A tyrosine on one helix of the flagellar protein FliT from Castellaniella sp. sits at the centre of the site considered here, among aliphatic side chains and several charged ones. The target sequence may represent one domain of the protein.

Target: MNSPTHASAPSSPIPEARTLLQYQNIALLSGKMLSLARTYQWDDLLGVYGHYAEAVHDLKDLPSTAPANQHQTRRLLHRTLEHDARLRALLNPEIARLGHLLGHDRRKKSLLRQYGAPQPTPLA

Starting minibinder, 87 residues: MLIKKAKKLKKKLKKAKTRKELVKLVDELNKLRKKLKKEIDKEYEAYKKKNPKNGGKDIFRKARARFFLKYFSDNLGEYLEGYLDFD

The two are predicted to dock like this:
């Protein structure tokens, strides 16, 4: 049943396998964020971003990538960064477009100003 | 205010020279994210209460979420690049 080889398939995870699984999870979450942004699911995207940020934060508690896993870890990180770049490219036009829309709707400008430096209200 | 805090953290992430420094900065970012998500959720609920017929169309909430994601996602990308570099 058990192989007698010295580095045969262990029956329990080693710490380096947890690190690889975490990079896999990070890549999956970044892909889900990109998909949600493409379909304008902004509330769900914000929730998934929370899970993504926690997964990234948790990397510090895991060991360095084992040499055997370095190629796959690099691929997963590059995939994650590619998702991030595509997400940011989608967000930049939307932010400019929303800035135009919100700037033209004067009835809603007071809500916007709660989070920034207030502008003087025109008296005319 | 969100943009100013995120830009300051991004500058610190770019200047970091060690994994220990990066970890401290991502801890700060994570705390800020949790505070801001709580604030966003409170404002969204207040908006829905005042505008029950407009629950599906919340341009104010969507604008804030998009600003949040742009600047916080950018900071996490910077962290991940540095984290790999300082291995």
């Amino acid at each position: 049943m058990n192989s007698p080889t010295h580095a045969s398939a262990p029956s329990s995870p080693i710490p380096e396998a947890r690190t690889l699984l975490q990079y896999q999870n990070i890549a999956l979450l970044s892909g889900k964020m990109l998909s949600l942004a493409r379909t304008y699911q902004w509330d769900d995207l914000l929730g998934v971003y929370g899970h993504y940020a926690e997964a990234v934060h948790d990397l510090k508690d895991l060991p360095s990538t084992a040499p055997a896993n370095q190629h796959q870890t690099r691929r997963l990180l590059h995939r994650t960064l590619e998702h991030d770049a595509r997400l940011r490219a989608l967000l930049n036009p939307e932010i400019a477009r929303l800035g135009h829309l919100l700037g033209h709707d004067r009835r809603k400008k007071s809500l916007l100003r709660q989070y920034g430096a207030p502008q003087p209200t025109p008296l005319a | 205010m969100l943009i100013k805090k995120a830009k300051k953290l991004k500058k610190k992430l770019k200047k970091a020279k060690t994994r220990k420094e990066l970890v401290k900065l991502v801890d700060e970012l994570n705390k800020l994210r949790k505070k801001l998500k709580k604030e966003i959720d409170k404002e969204y609920e207040a908006y829905k209460k005042k505008n029950p017929k407009n629950g599906g169309k919340d341009i104010f909430r969507k604008a804030r979420a998009r600003f949040f994601l742009k600047y916080f996602s950018d900071n996490l990308g910077e962290y991940l690049e540095g984290y790999l570099d300082f291995d």

All structures and binding outcomes below come from computation, and none from experiment.

In the starting model, binder helix 3 runs across target Tyr49 and its neighbours, while helix 2 faces target Glu54, His57 and Lys60. Substitutions are always in the binder. Each variant is made from, and compared with, the working design, meaning the best one so far.

## Variant 1: F72G

Binder Phe72, in helix 3, rests against target Tyr49 and hydrogen-bonds to it through the backbone. With glycine in its place, predicted binding is stronger, and F72G enters the working design. Gly72 only grazes the tyrosine, so direct contacts do not explain the gain, although removing the ring may let the helix settle more comfortably.

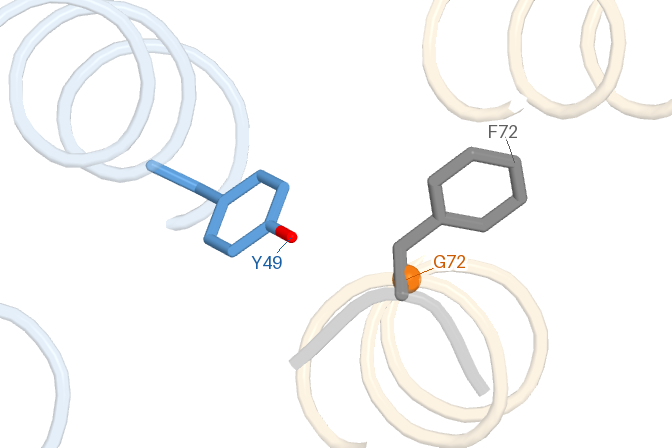
F72G beside target Tyr49, with the old side chain in gray, the new residue in orange and the target in blue. In every panel, a dashed line is a polar contact in that particular model; only those that persist from model to model count as bonds in the text.

## Variant 2: K70R

Arginine replaces binder Lys70, a helix 3 residue with no consistent target partner in the working design. The variant scores far below that design and is dropped. No reliable bound arrangement emerges, leaving it unexplained why a substitution that preserves charge costs so much.

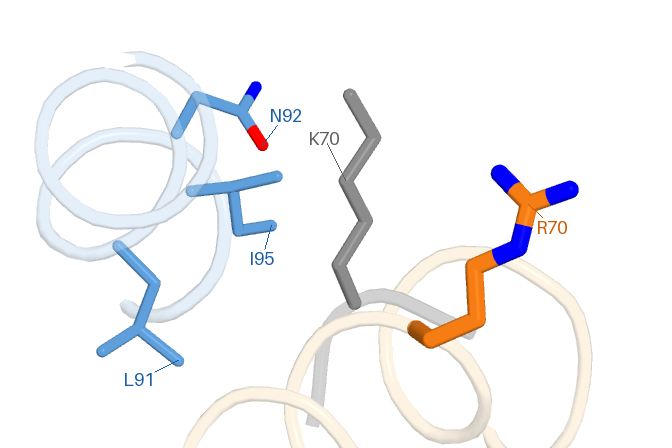
K70R near target Leu91, Asn92 and Ile95.

## Variant 3: I59D+S73I

In helix 3, binder Ile59 touches target Leu101, and binder Ser73 hydrogen-bonds to target Asp84 and, through the backbone, Tyr49. Computed binding goes down sharply when both are replaced, and neither substitution is kept. The binder shifts, neither new residue holds a contact, and packing against target Trp42 and Leu91 is lost elsewhere. A carboxylate may suit the leucine surface poorly, but the two effects are not separated.

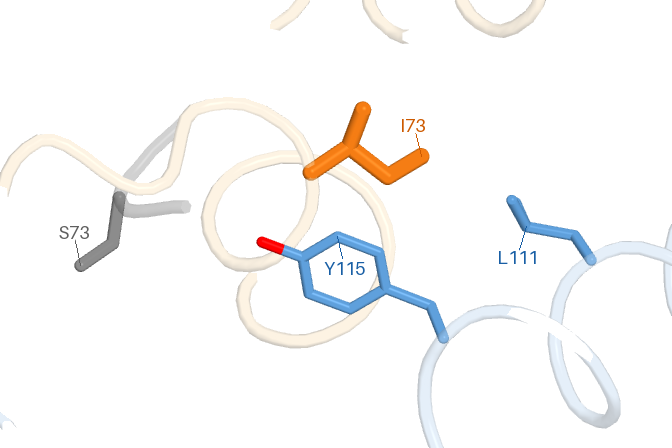
S73I with target Leu111 and Tyr115, the old binder superposed on the new pose.

## Variant 4: F60Y

This substitution adds a hydroxyl to binder Phe60, which lies early in helix 3 against target Leu102 and Lys108. It is predicted to be strongly deleterious, so phenylalanine stays. The binder cannot be placed with confidence. Burying a polar group without a partner could be costly, though no dependable contacts confirm this.

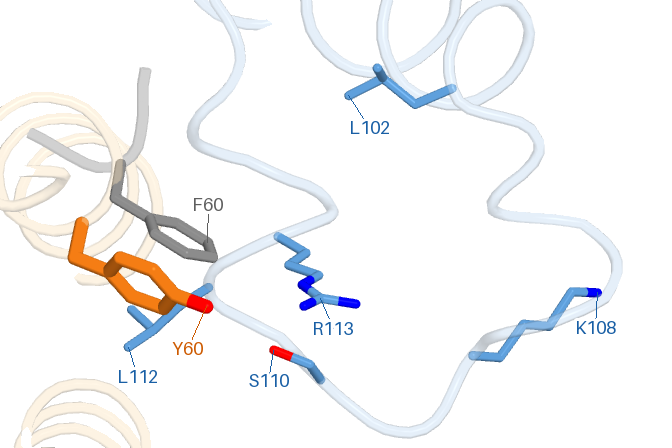
F60Y among target Leu102, Lys108, Leu112 and Arg113.

## Variant 5: K70R+L76A

Binder Lys70 has no steady contact, whereas binder Leu76, further along helix 3, nestles among target Tyr49, Tyr52, Ala53 and Val56. The double variant is far inferior by the score and is discarded. Its placement is uncertain. Alanine would probably leave a hydrophobic hollow underfilled, but K70R alone already causes a large loss, so the cost of L76A is unknown.

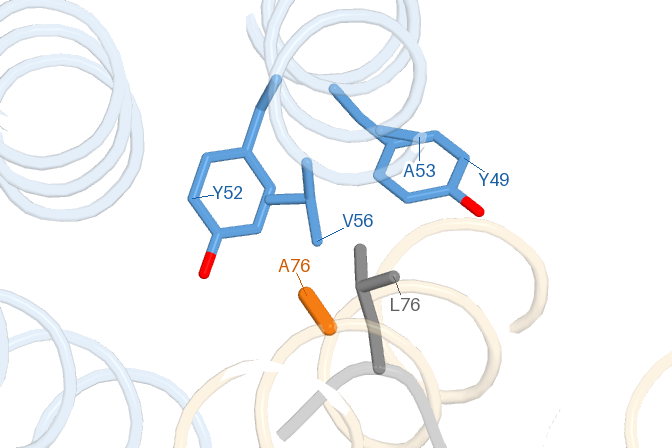
L76A facing target Tyr49, Tyr52, Ala53 and Val56.

## Variant 6: L84E

Near the end of helix 3, binder Leu84 leans on target Arg74 and Leu77. Predicted binding is much weaker with glutamate, and leucine is retained. The model gives no trustworthy complex. Although glutamate could in principle pair with the arginine, the loss of nonpolar packing plausibly matters more.

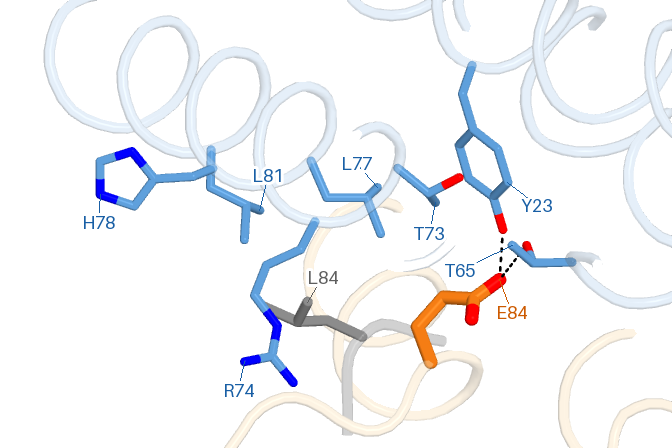
L84E near target Thr73, Arg74, Leu77 and Leu81.

## Variant 7: A63V

Valine adds two methyl groups to binder Ala63, which meets target Leu98 from helix 3. Computed binding goes down steeply, and the working design is unchanged. No well-defined docking remains. The position may have little spare room, and a β-branched residue is also less favourable in a helix than alanine.

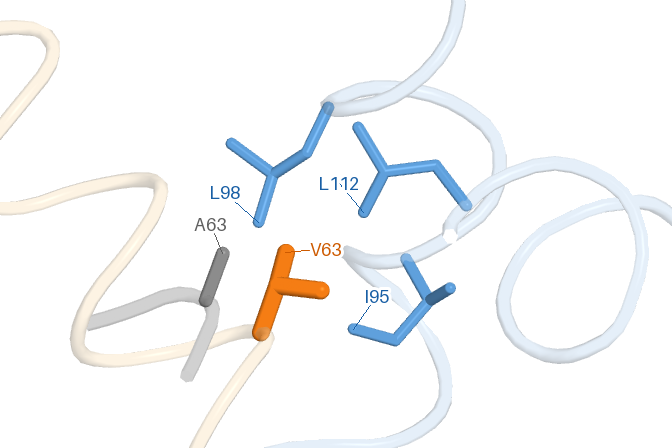
A63V with target Ile95, Leu98 and Leu112.

## Variant 8: I3K+L84K

Lysines replace binder Ile3, in helix 1 against target Gln114 and Tyr115, and binder Leu84, against target Arg74 and Leu77. The pair scores far below the working design and is set aside. In a shifted complex, binder Lys3 has no stable partner, binder Lys84 moves to target Leu81, and salt bridges to target Glu54 and Asp43 disappear. Charge at binder position 84 may again be unfavourable, though I3K could contribute.

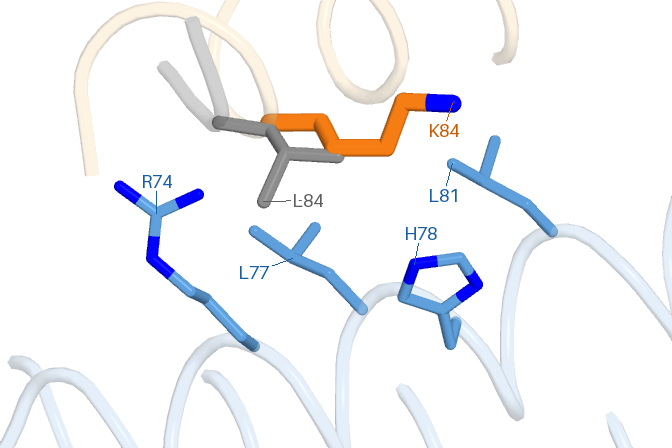
L84K beside target Arg74, Leu77, His78 and Leu81.

## Variant 9: F60I

Binder Phe60, in contact with target Leu102 and Lys108, becomes isoleucine. The substitution is predicted to be neutral and is not adopted. Ile60 merely brushes target Leu101. Taken with F60Y, this suggests that the ring is dispensable and that tyrosine's added polarity or length is the difficulty.

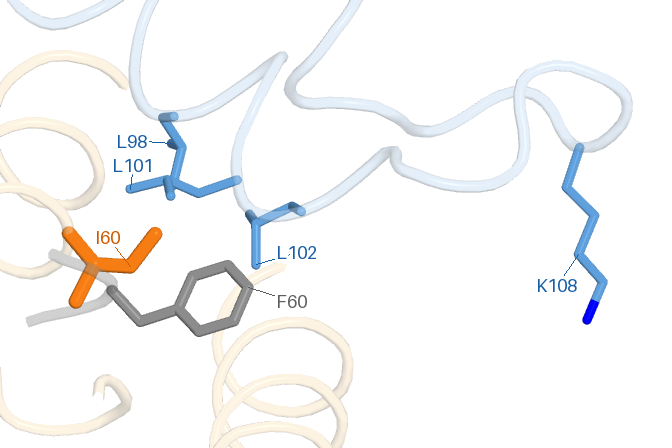
F60I among target Leu98, Leu101, Leu102 and Lys108.

## Variant 10: N30R+R66L

Binder Asn30, in helix 2, touches target His57, and binder Arg66, in helix 3, lies along target Leu91 and Glu94. Predicted binding is stronger with the two substitutions, and both are carried forward. As the binder repositions, its Arg30 keeps the histidine contact and forms a salt bridge to target Glu54, while its Leu66 meets target Trp42, Leu91, Glu94 and Ile95. Each appears well matched, a cation beside an acid and a leucine on a largely nonpolar patch, but neither can be credited alone.

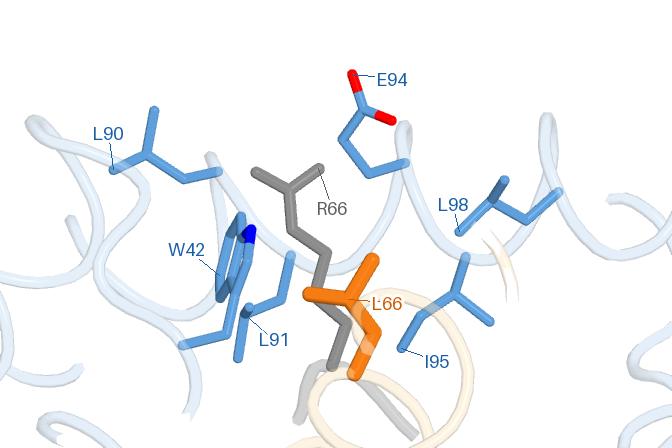
R66L with target Trp42, Leu91, Glu94 and Ile95.

## Variant 11: F67T+D87S

Binder Phe67, in helix 3, contacts target Leu112 and Tyr115. The binder's terminal Asp87 hydrogen-bonds to target Tyr23, Ser64 and Thr65. The variant replacing both is superior by the score and becomes the working design. Binder Thr67 keeps only target Tyr115, and binder Ser87 has no lasting contact. These local losses do not explain the improvement, which may come from an accompanying shift that brings binder Leu66 onto target Leu46.

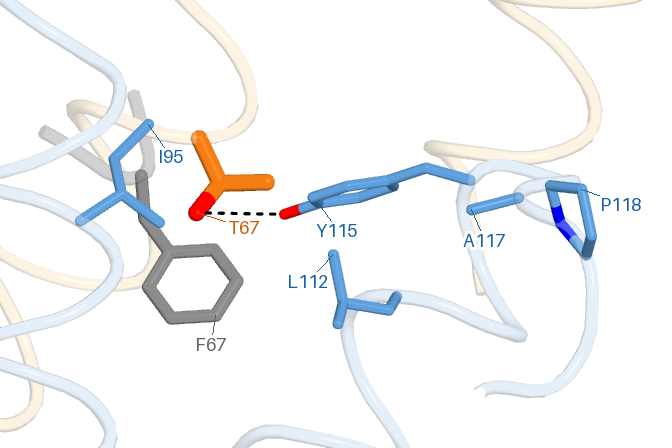
F67T near target Ile95, Leu112 and Tyr115.

## Variant 12: S73I

Binder Ser73, hydrogen-bonded to target Asp84, is now changed to isoleucine on its own. Computed binding goes up, and S73I is kept. Ile73 fits among target Met33, Tyr49, Tyr52, Asp84, Leu87 and Arg88, and binder Leu69 and Leu80 gain contacts with target Leu91 and Ile26, respectively. Filling this pocket apparently outweighs the lost hydrogen bond. The loss in variant 3 may therefore reflect I59D or the earlier background.

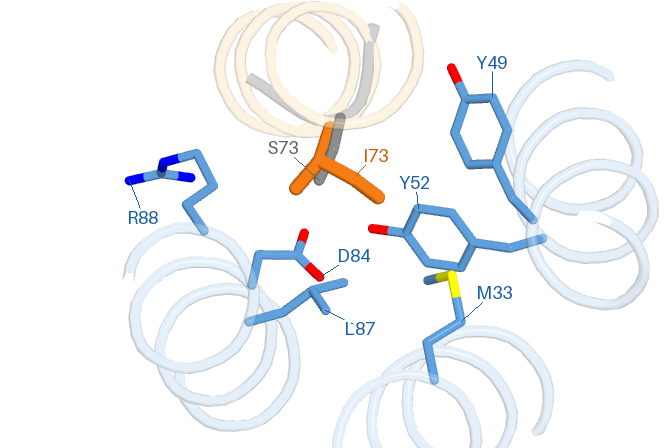
S73I surrounded by target Met33, Tyr49, Tyr52, Asp84, Leu87 and Arg88.

## Variant 13: K70R

In the present working design, binder Lys70 lies against target Arg88 and Ile95 and hydrogen-bonds to target Asn92. Arginine leaves predicted binding about the same, so lysine remains. Arg70 reproduces those contacts, with its charge close to the like charge of target Arg88. The contrast with variant 2 suggests that tolerance depends on the surrounding sequence and on how the binder sits.

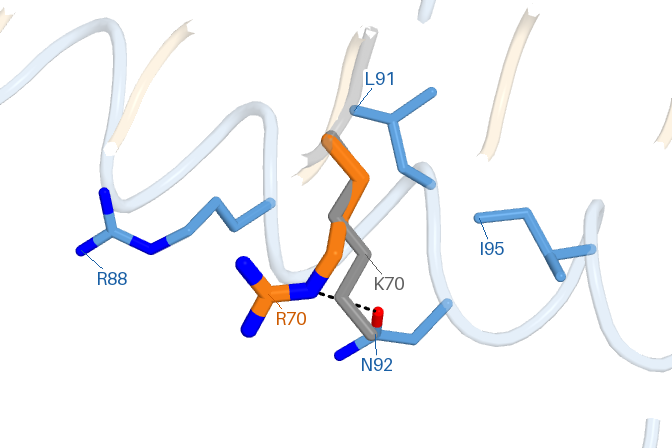
K70R beside target Arg88, Leu91, Asn92 and Ile95.

## Variant 14: L84F

Phenylalanine replaces binder Leu84, which now rests on target Thr73 and Arg74. The variant scores about level with the working design and is not taken up. The ring additionally reaches target Gln70 and Leu77, but binder Leu80 loses its own contact with that leucine, so packing may simply be redistributed.

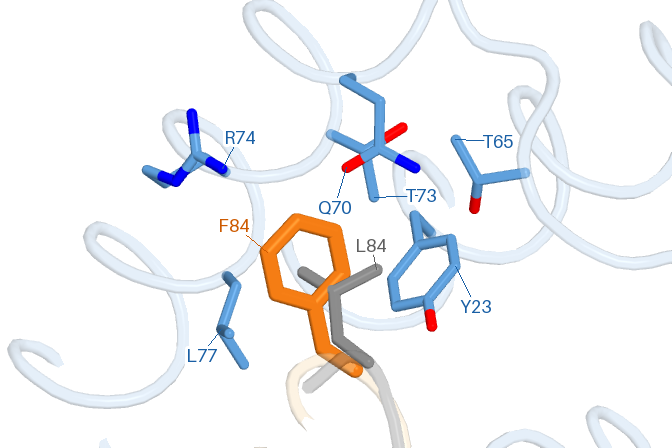
L84F with target Gln70, Thr73, Arg74 and Leu77.

## Variant 15: F68I

Binder Phe68, in helix 3, makes no persistent target contact at this stage. Its replacement by isoleucine is predicted to be deleterious and is rejected. Ile68 likewise has no partner, but contacts rearrange elsewhere, including loss of the salt bridge from binder Lys34 to target Glu54. The effect seems indirect, perhaps through the packing of the binder's own helices.

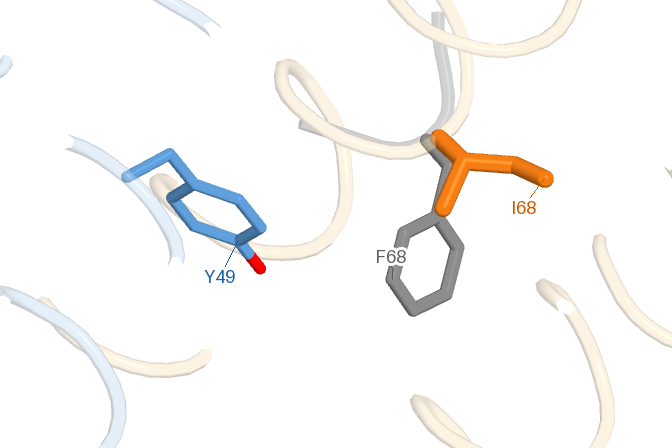
F68I shown with target Tyr49.

## Variant 16: K34L

From helix 2, binder Lys34 forms a salt bridge to target Glu54. With leucine there, predicted binding is far weaker, and lysine is kept. Leu34 finds no partner and the binder moves, breaking the hydrogen bond between its Asp27 and target His57. The charge pair probably helps hold helix 2 in register.

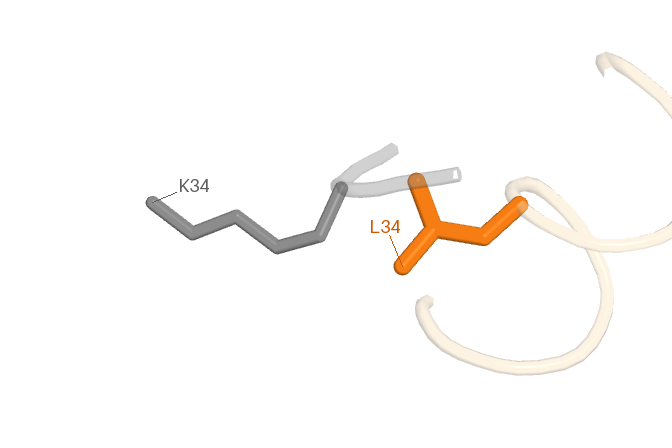
K34L with the old binder superposed on the new pose and no target residue near enough to draw.

## Variant 17: A63L

Binder Ala63, still against target Leu98, is enlarged to leucine. The result is inferior by the score, and alanine stays. Leu63 touches target Ile95 as well as Leu98, so added contact is no guarantee of improvement. With valine also disfavoured, a small residue probably allows the closest fit between the helices.

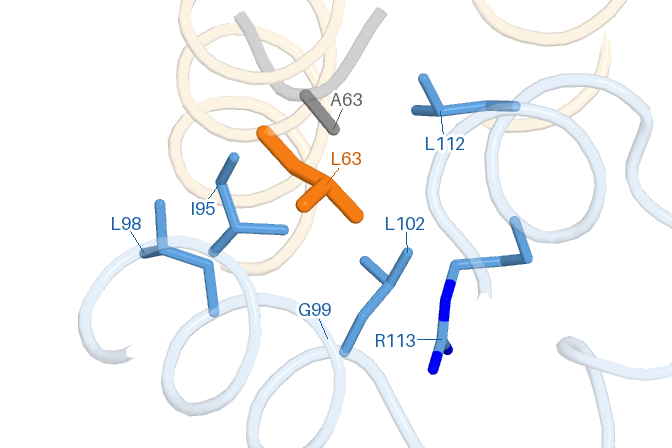
A63L among target Ile95, Leu98, Gly99 and Leu102.

## Variant 18: L13I+R33L

Binder Leu13, in helix 1, has no regular target contact. Binder Arg33, in helix 2, lies across target Tyr49 and Ala53 and pairs with target Glu54. Computed binding goes down heavily on replacing both, and the pair is discarded. Binder Ile13 remains unengaged, and binder Leu33 only skims the tyrosine and alanine. Target Glu54 loses its salt bridges to binder positions 33 and 34, making R33L the likelier cause, although it is not tested alone.

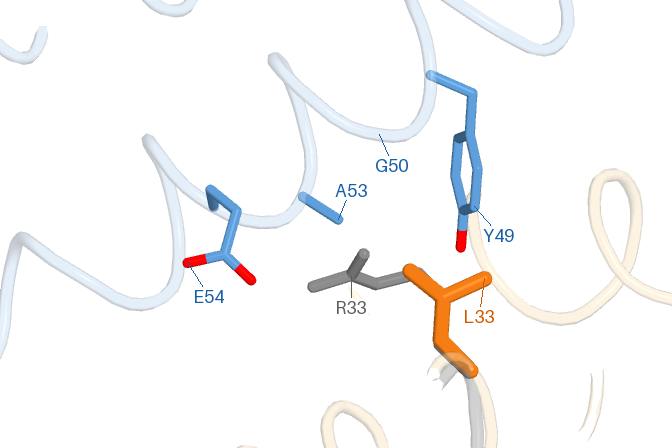
R33L facing target Tyr49, Gly50, Ala53 and Glu54.

## Variant 19: L69I+L84F

In helix 3, binder Leu69 sits among target Leu46, Tyr49 and Leu91, and binder Leu84 touches target Thr73 and Arg74. This variant scores below the working design and is not retained. Binder Phe84 makes the same contacts as before, but binder Ile69 no longer reaches target Leu91, and the salt bridge from binder Asp85 to target Arg74 is lost. Since L84F alone is predicted to be neutral, the altered branching at position 69 is the probable cause.

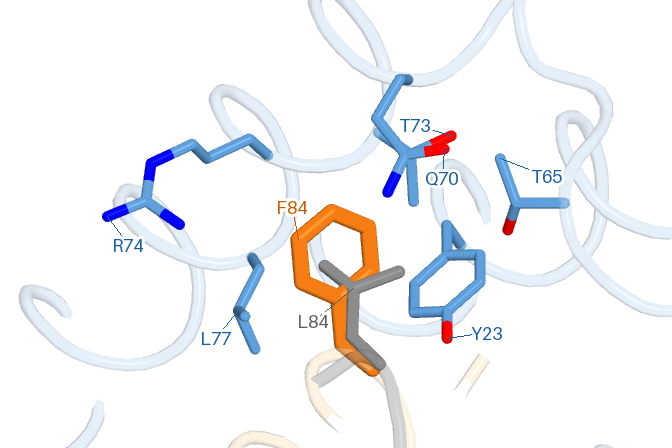
L84F in the double variant, near target Gln70, Thr73, Arg74 and Leu77.

## The final design

The best design overall is variant 12, which carries N30R+R66L+F67T+F72G+S73I+D87S. It scores far above the starting design, and its interface is modelled with confidence.

Final sequence: MLIKKAKKLKKKLKKAKTRKELVKLVDELRKLRKKLKKEIDKEYEAYKKKNPKNGGKDIFRKARALTFLKYGIDNLGEYLEGYLDFS

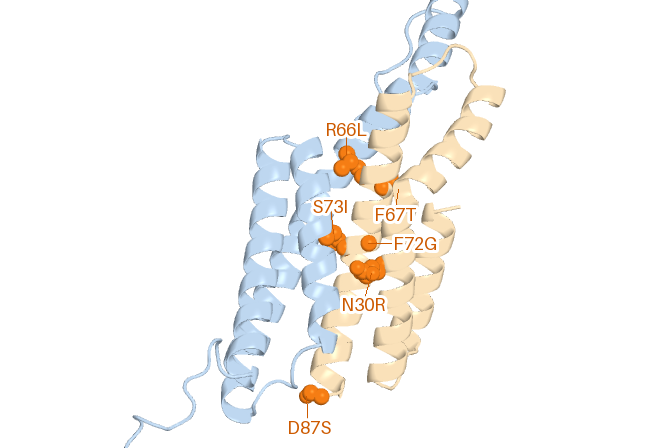
The whole final complex, with the target in pale blue, the binder in pale orange and side chains that differ from the start as orange spheres.

## What the predictions favour

Against this FliT, the predictions favour a long helix with an aliphatic face. Binder Leu66, Leu69, Ile73, Leu76 and Leu80 cover a strip running from target Trp42 and Leu46, past Tyr49 and Tyr52, to Val56 and Leu77. The clearest single-substitution support is for isoleucine at binder position 73 and for glycine over phenylalanine at 72. Alanine is preferred at 63, and leucine probably at 69. Binder positions 60 and 84 each accept either phenylalanine or the aliphatic residue tested there.

Alongside this strip, the models favour a charged face on helix 2, with binder Arg30, Arg33 and Lys34 gathered around target Glu54 and binder Asp27 hydrogen-bonded to target His57.

The predictions argue against trading those basic residues for leucine, enlarging binder Ala63, or placing tyrosine at binder position 60 or a charge at 84, and more tentatively against an acid at 59. They also favour keeping binder Phe68, which appears to support the interface without steadily touching the target.